Tuning a minibinder against the endoribonuclease YbeY

The binder covers a mixed surface on YbeY from Nocardioides sp.: an exposed strand, the helices beside it, and loops rich in acidic residues. It is a 68-residue minibinder that lays one of its own strands along the target's. Every structure and binding change described here comes from computer prediction, with nothing measured in the lab.

Target sequence: MSIEILNESGHPLDVKRLAALSRFVMDRMRVHPLAELCIKAVDEPTIAQLNEQWMEKAGPTDVLAFPMDELRPGLVDEDPEEGVLGDLVLCPDVAARQGETAGHGTEAEIELLTVHGILHLLGYDHAEPEEHREMFGLQDELLAAWRAR

Starting binder: RRVTRIGDEMKAIIKFSEFAEIRRLLREAYARHGRPPREPFAIEPNPEGEATVAVLADAEILEEVLAQ

Structure prediction before any mutation:
């Protein structure tokens, strides 16, 4: 299977729905159908350790992305390449608190973080206003299309 | 740029805007040294700005790339 989701967080997670969302996003972004993605849901101590190890920052974060192959939308005139997009590491407990604060709940927050993480693996960022509009506009379009299904 | 030497490896914290160029340079440097590339990356989103990227690679290779 090209998309693998492992829930090691101790928090409930709809793995089947999350895999379907990830497939939907990757297809919409014209990523090869056999391109691989792994999503690991972990607890707060685990993602805090990764955040400290890699970013040298104390404490947990909501998502970390680990790109592998350079798989980008709009690759030249061949079909998209097979390969490994990378890994996402999510913390559902952090997502739950953020979703509560935002007023849309844990599931919506996890979906948002997953789409956001996939776009980062594909090379999108939002540091500058134009990038911010493009990435968040694309993120909103993907989530809206997903939810309209 | 923030760099930390870890034995024969080195970790660098770079901006996301540098990510594609650094990845390319690392692959080229590994090829020049006749070695398969080993340069894992991690991305941390930043809600207030540009995402941060960490890279871990062989120290001599990463030093060569960062000197460019």
């Amino acid at each position: 299977m090209s998309i693998e989701i492992l829930n090691e967080s101790g928090h409930p997670l709809d793995v089947k729905r999350l895999a379907a969302l990830s497939r939907f996003v990757m297809d919409r972004m014209r990523v090869h159908p056999l391109a691989e993605l792994c999503i690991k849901a972990v607890d707060e101590p685990t993602i805090a350790q990764l955040n400290e190890q890699w970013m040298e920052k104390a404490g947990p974060t909501d998502v970390l992305a680990f790109p592998m192959d350079e798989l980008r939308p709009g690759l030249v005139d061949e079909d998209p390449e097979e390969g490994v997009l990378g890994d996402l590491v999510l913390c559902p407990d952090v997502a739950a608190r953020q979703g509560e604060t935002a007023g849309h709940g844990t599931e919506a927050e996890i979906e948002l973080l997953t789409v956001h993480g996939i776009l980062h693996l594909l090379g999108y960022d939002h540091a500058e206003p134009e990038e911010h509009r493009e990435m968040f506009g694309l993120q909103d379009e993907l989530l809206a299309a997903w939810r309209a299904r | 740029r923030r760099v930390t030497r870890i034995g024969d490896e080195m970790k660098a914290i770079i901006k996301f805007s540098e990510f594609a160029e650094i990845r390319r340079l690392l692959r080229e440097a590994y090829a020049r040294h006749g070695r398969p590339p080993r340069e894992p990356f991690a991305i941390e989103p930043n809600p207030e700005g540009e995402a941060t990227v960490a890279v871990l690679a062989d120290a001599e290779i990463l030093e060569e790339v960062l000197a460019q």

Each mutant carries one mutation in the binder and is compared with the running best, initially the starting design.

Applied to this binder, L to S at position 56 is predicted to be very detrimental to binding. The strand residue L56 rests against the target's W54, whereas the serine mutant has no reliable pose. A small polar side chain probably makes a poor partner for the tryptophan ring.

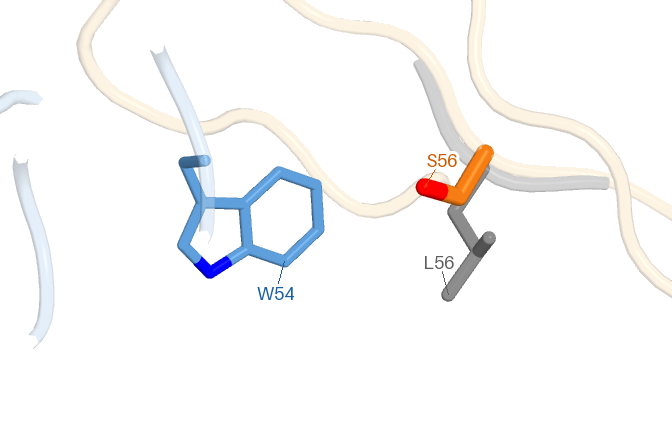
L to S at position 56, overlaid on the earlier design's pose near W54, with the old side chain gray, the new one orange and target residues blue. Throughout, dashed lines are the polar contacts of just the one model drawn; the text follows the consensus of the predictions, so the two can differ.

One would expect the mutant with E to A at position 44 to bind more tightly, and it becomes the running best. On the binder's pairing strand, E44 touches the target's M55 and L64 and forms a salt bridge with K57. Alanine keeps only M55. Lost contacts do not explain a gain, though burying a glutamate may cost more than its salt bridge repays.

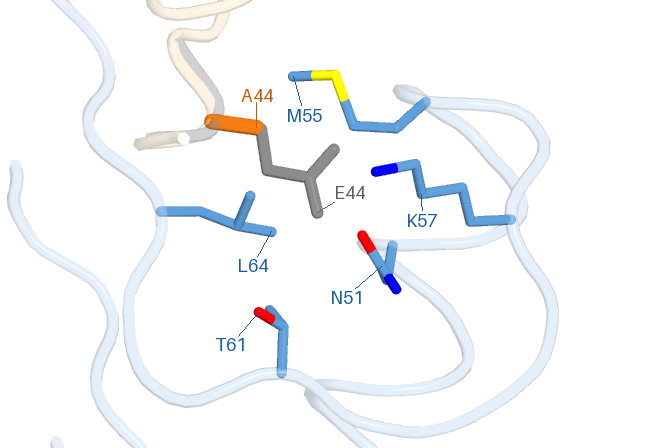
E to A at position 44, with the target's M55, K57 and L64.

For F to E at position 16, predicted affinity falls steeply. From the binder's first helix, F16 lies against the target's G123, Y124 and D125. Glutamate hydrogen bonds to the target's H120 but brings negative charge close to D125, and the binder's E50 and A51 lose their contacts with that loop. Lost ring packing and charge repulsion probably both contribute.

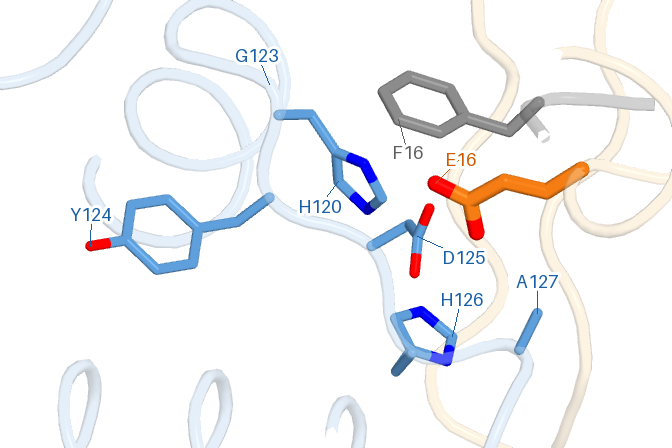
F to E at position 16, with the target's H120, G123, Y124 and D125.

Changing F to L at position 16 is also predicted to be very harmful. Leucine touches only the target's D125, and the binder's K11, F19 and I43 lose packing on W54, P67 and A65, respectively. Since an uncharged, hydrophobic replacement fares badly too, the site appears to need the broad aromatic ring.

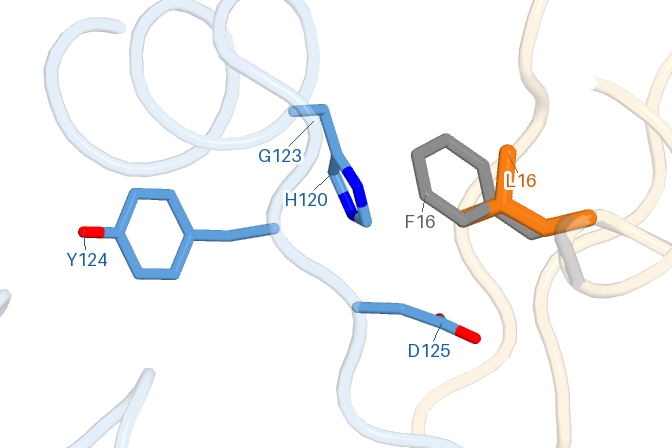
F to L at position 16, with the target's G123, Y124 and D125.

With E to F at position 50, one would expect much weaker binding. The loop residue E50 touches the target's A127 and sits near the like-charged D125. Removing that charge might seem attractive, but the model cannot place the mutant with confidence. A bulky hydrophobic ring may not suit this polar spot.

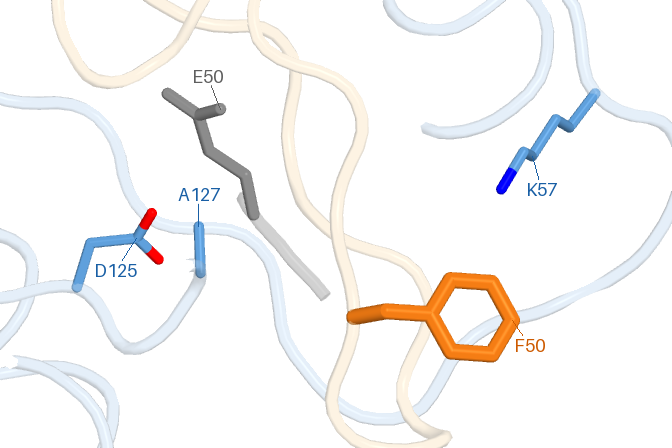
E to F at position 50, overlaid on the earlier design's pose near the target's D125 and A127.

For F to A at position 19, computed affinity falls. The helix residue F19 packs against the target's P67, a common pairing of aromatic ring and proline. Alanine makes no lasting contact, presumably because it is too short.

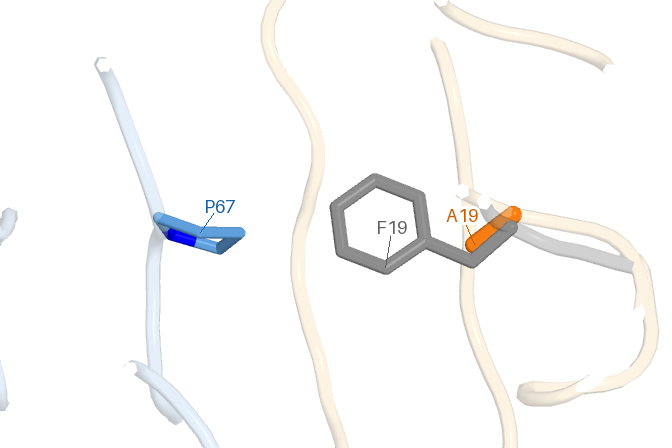
F to A at position 19, with the target's P67.

The mutation L to A at position 56 is predicted to be detrimental, though less so than serine. Alanine still touches the target's W54 but offers less surface than leucine. The order of leucine, alanine and serine suggests that both size and hydrophobicity matter here.

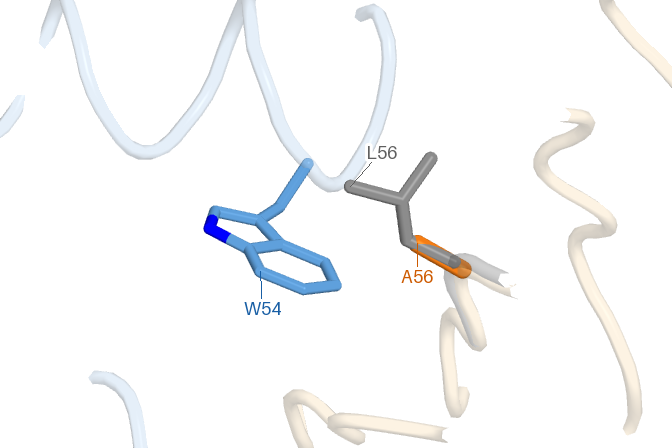
L to A at position 56, with the target's W54.

One would expect F to W at position 19 to weaken binding. Although aromatic, tryptophan fails to hold the contact with the target's P67, and the binder's P40 comes away from W54. Taken with the alanine mutant, this suggests a space fitted to phenylalanine.

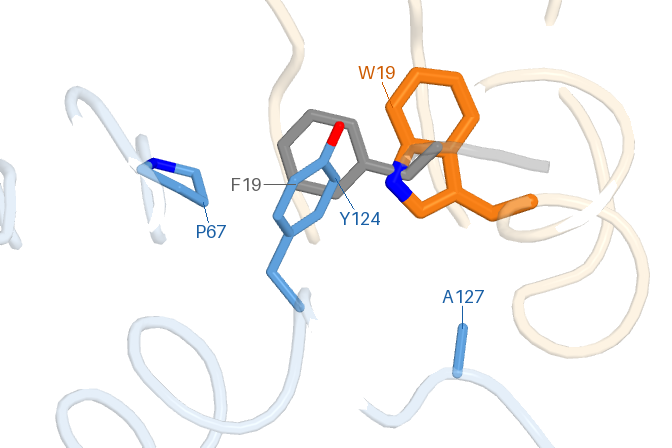
F to W at position 19, with the target's P67, Y124 and A127.

For A to Y at position 42, modelled affinity drops sharply. On the pairing strand, A42 tucks against the target's W54 and F66. The tyrosine mutant has no dependable pose, probably because there is no room for another ring beside these aromatics.

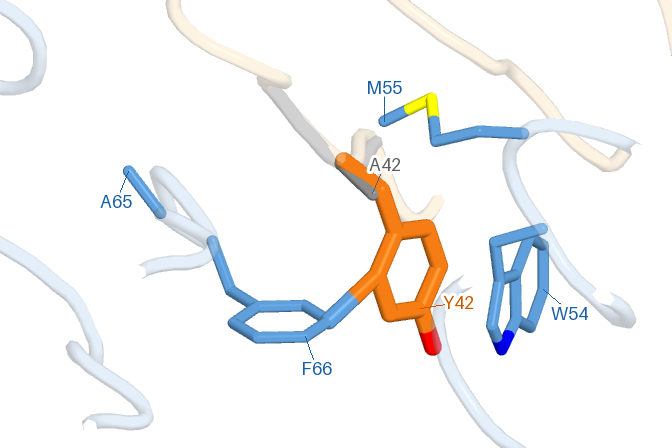
A to Y at position 42, with the target's W54 and F66.

Introducing V to I at position 55 is predicted to be strongly detrimental. Neither side chain at this strand position makes steady contact with the target. Elsewhere, the binder's F19 leaves P67, P40 leaves W54, and A51 loses its backbone hydrogen bond to D125. The extra methyl group may disturb the binder's own packing and shift its binding face.

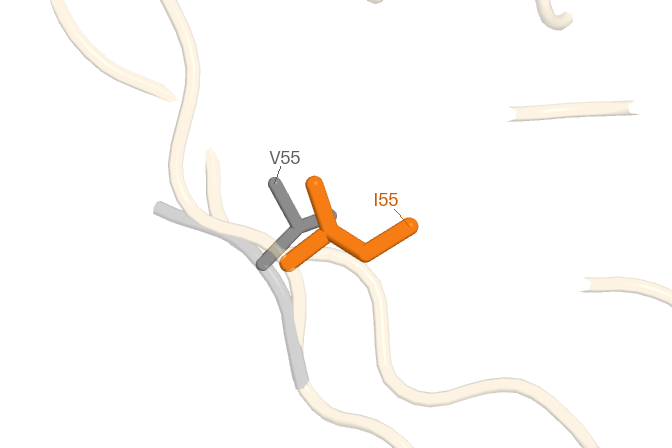
V to I at position 55, with no target residue near enough to draw.

The mutant with A to D at position 42 is expected to bind far more weakly. Alanine's packing on the target's W54 and F66 again gives way to an uncertain pose. Aspartate is much smaller than tyrosine but would put a charge against those rings, so the site seems to need something both small and nonpolar.

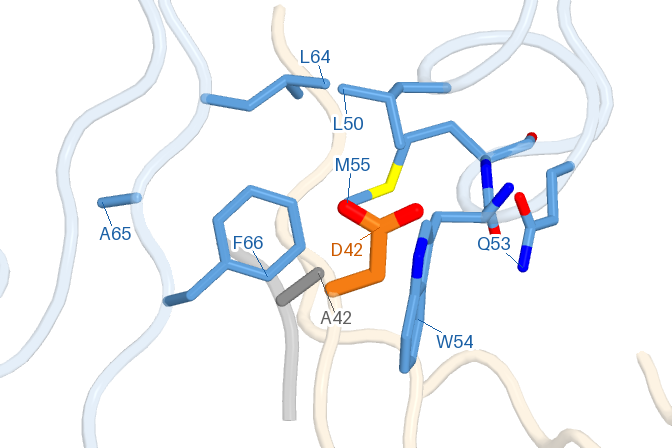
A to D at position 42, overlaid on the earlier design's pose near the target's W54 and F66.

For R to I at position 2, predicted affinity falls. Near the binder's N terminus, R2 lies along the target's E56 and forms a salt bridge with it. Isoleucine only grazes E56, and the missing positive charge is the likely cost.

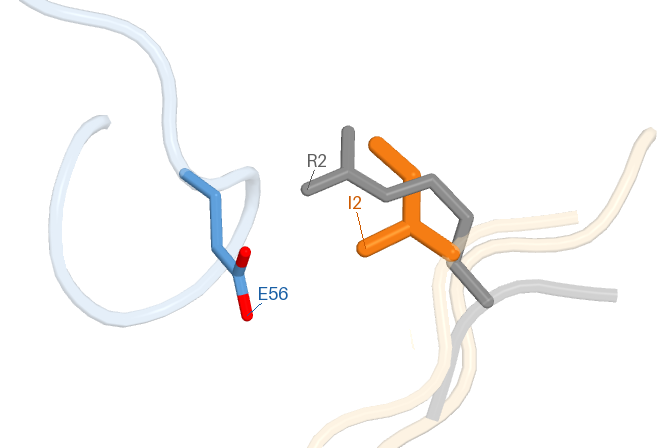
R to I at position 2, with the target's E56.

Applied to the running best, P to R at position 45 is predicted to be beneficial, and it is carried forward. In the loop after the pairing strand, P45 touches the target's V63, H116 and H120. Arginine keeps V63 and H116, trades H120 for L113, and forms a salt bridge with D62. The binder's I43 loses its packing on A65, while E50 no longer sits near the like-charged D125. Arginine plausibly suits the site because its long stem can pack while its tip reaches an acid.

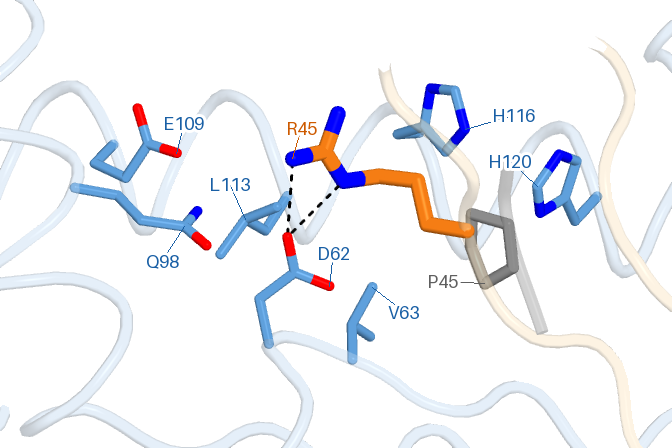
P to R at position 45, with the target's D62, V63, L113, H116 and H120.

One would expect P to R at position 40 to tighten binding, and this mutant becomes the running best. The strand residue P40 packs on the target's W54, which arginine merely brushes. The binder's R2 meanwhile gains a hydrogen bond to the backbone of E56. The local contacts do not account for the gain, which may come from a small shift in how the binder sits.

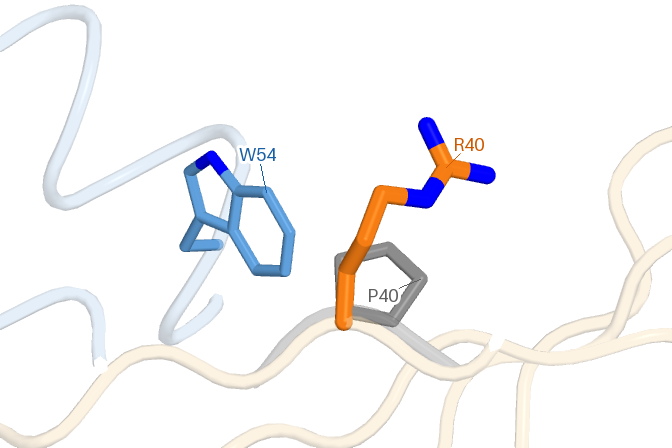
P to R at position 40, with the target's W54.

For G to S at position 49, computed affinity stays about level, so glycine remains. The loop backbone at G49 hydrogen bonds to the target's H126. Serine loses that bond, and the binder's R2 loses its bond to the backbone of E56, suggesting that neither is essential.

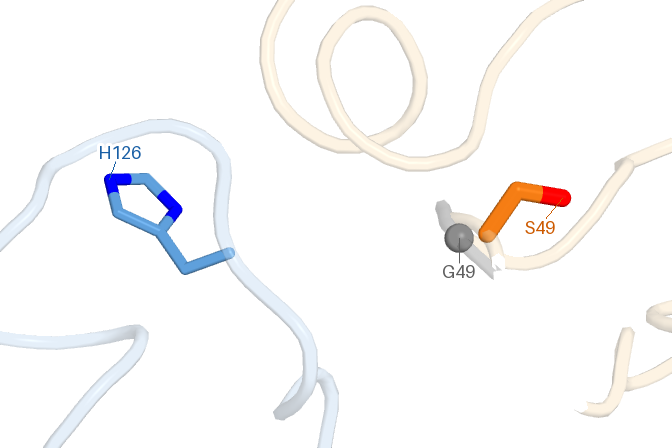
G to S at position 49, with the target's H126.

The mutation R to K at position 2 is predicted to be roughly neutral and is not kept. Lysine lacks arginine's hydrogen bond to the backbone of the target's E56 but preserves the packing and salt bridge. Set beside isoleucine, this points to positive charge as the useful feature.

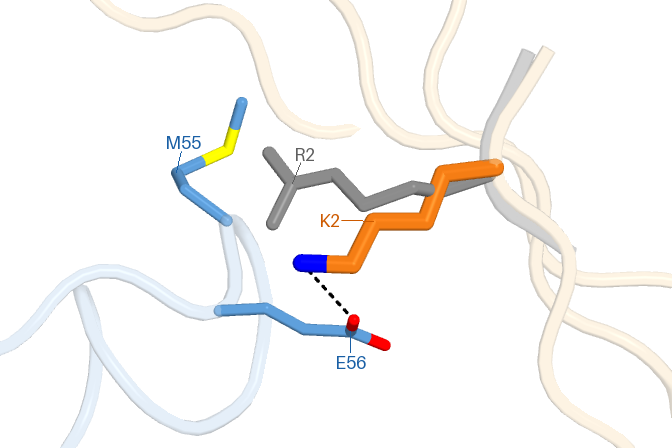
R to K at position 2, with the target's M55 and E56.

One would expect the mutant with P to R at position 47 to bind about as tightly as the running best, which stands. The loop residue P47 has no steady target contact, while arginine hydrogen bonds to the target's Q98. A bond at the edge of the interface may gain little over bonding to water.

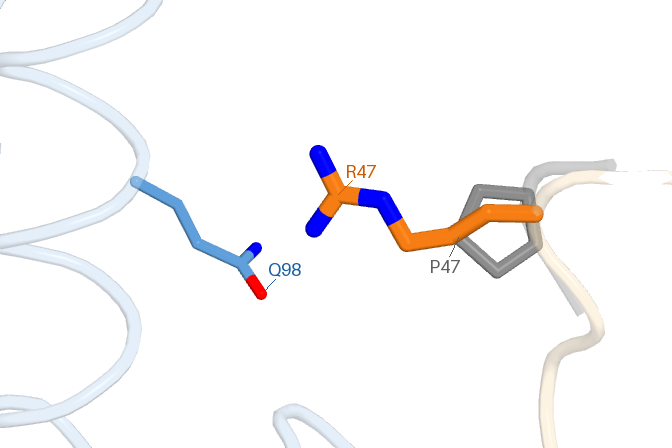
P to R at position 47, with the target's Q98.

The best design overall combines E to A at position 44, P to R at position 45 and P to R at position 40. It has a confidently modelled interface and is predicted to bind far better than the start.

Final binder: RRVTRIGDEMKAIIKFSEFAEIRRLLREAYARHGRPPRERFAIARNPEGEATVAVLADAEILEEVLAQ

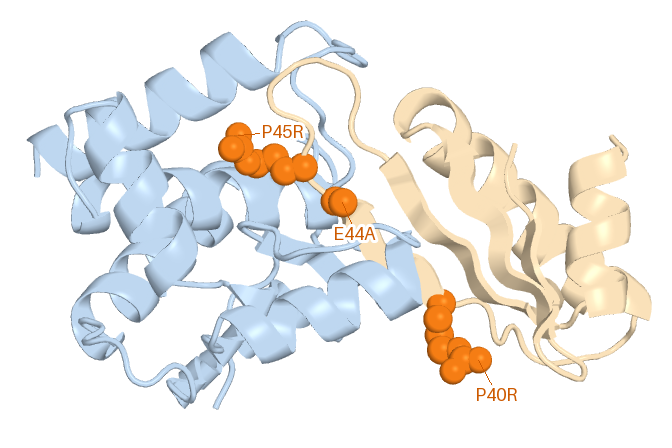
The final complex, with the target pale blue, the binder pale orange and the side chains that differ from the start as orange spheres.

The predictions favor a binder that pairs its strand with the target's, as the binder's I43 does with the backbone of A65, and surrounds that pairing with well-fitted nonpolar side chains. Phenylalanine is preferred at position 16, against the target's G123 to D125, and at position 19, against P67. The target's W54 favors leucine at position 56 and, together with F66, a small alanine at position 42. Alanine also suits position 44, beside the target's M55.

Around these contacts, the predictions favor positive charge that reaches the target's acids: arginine or lysine at position 2 for E56, and arginine at position 45 for D62. Arginine is also preferred to proline at position 40, for less clear reasons, while positions 47 and 49 tolerate the changes tried. The changes to avoid are bulk or charge at position 42, smaller or polar residues at 56, replacement of the phenylalanines at 16 and 19, an aromatic ring at 50, and even slight enlargement of the binder's V55.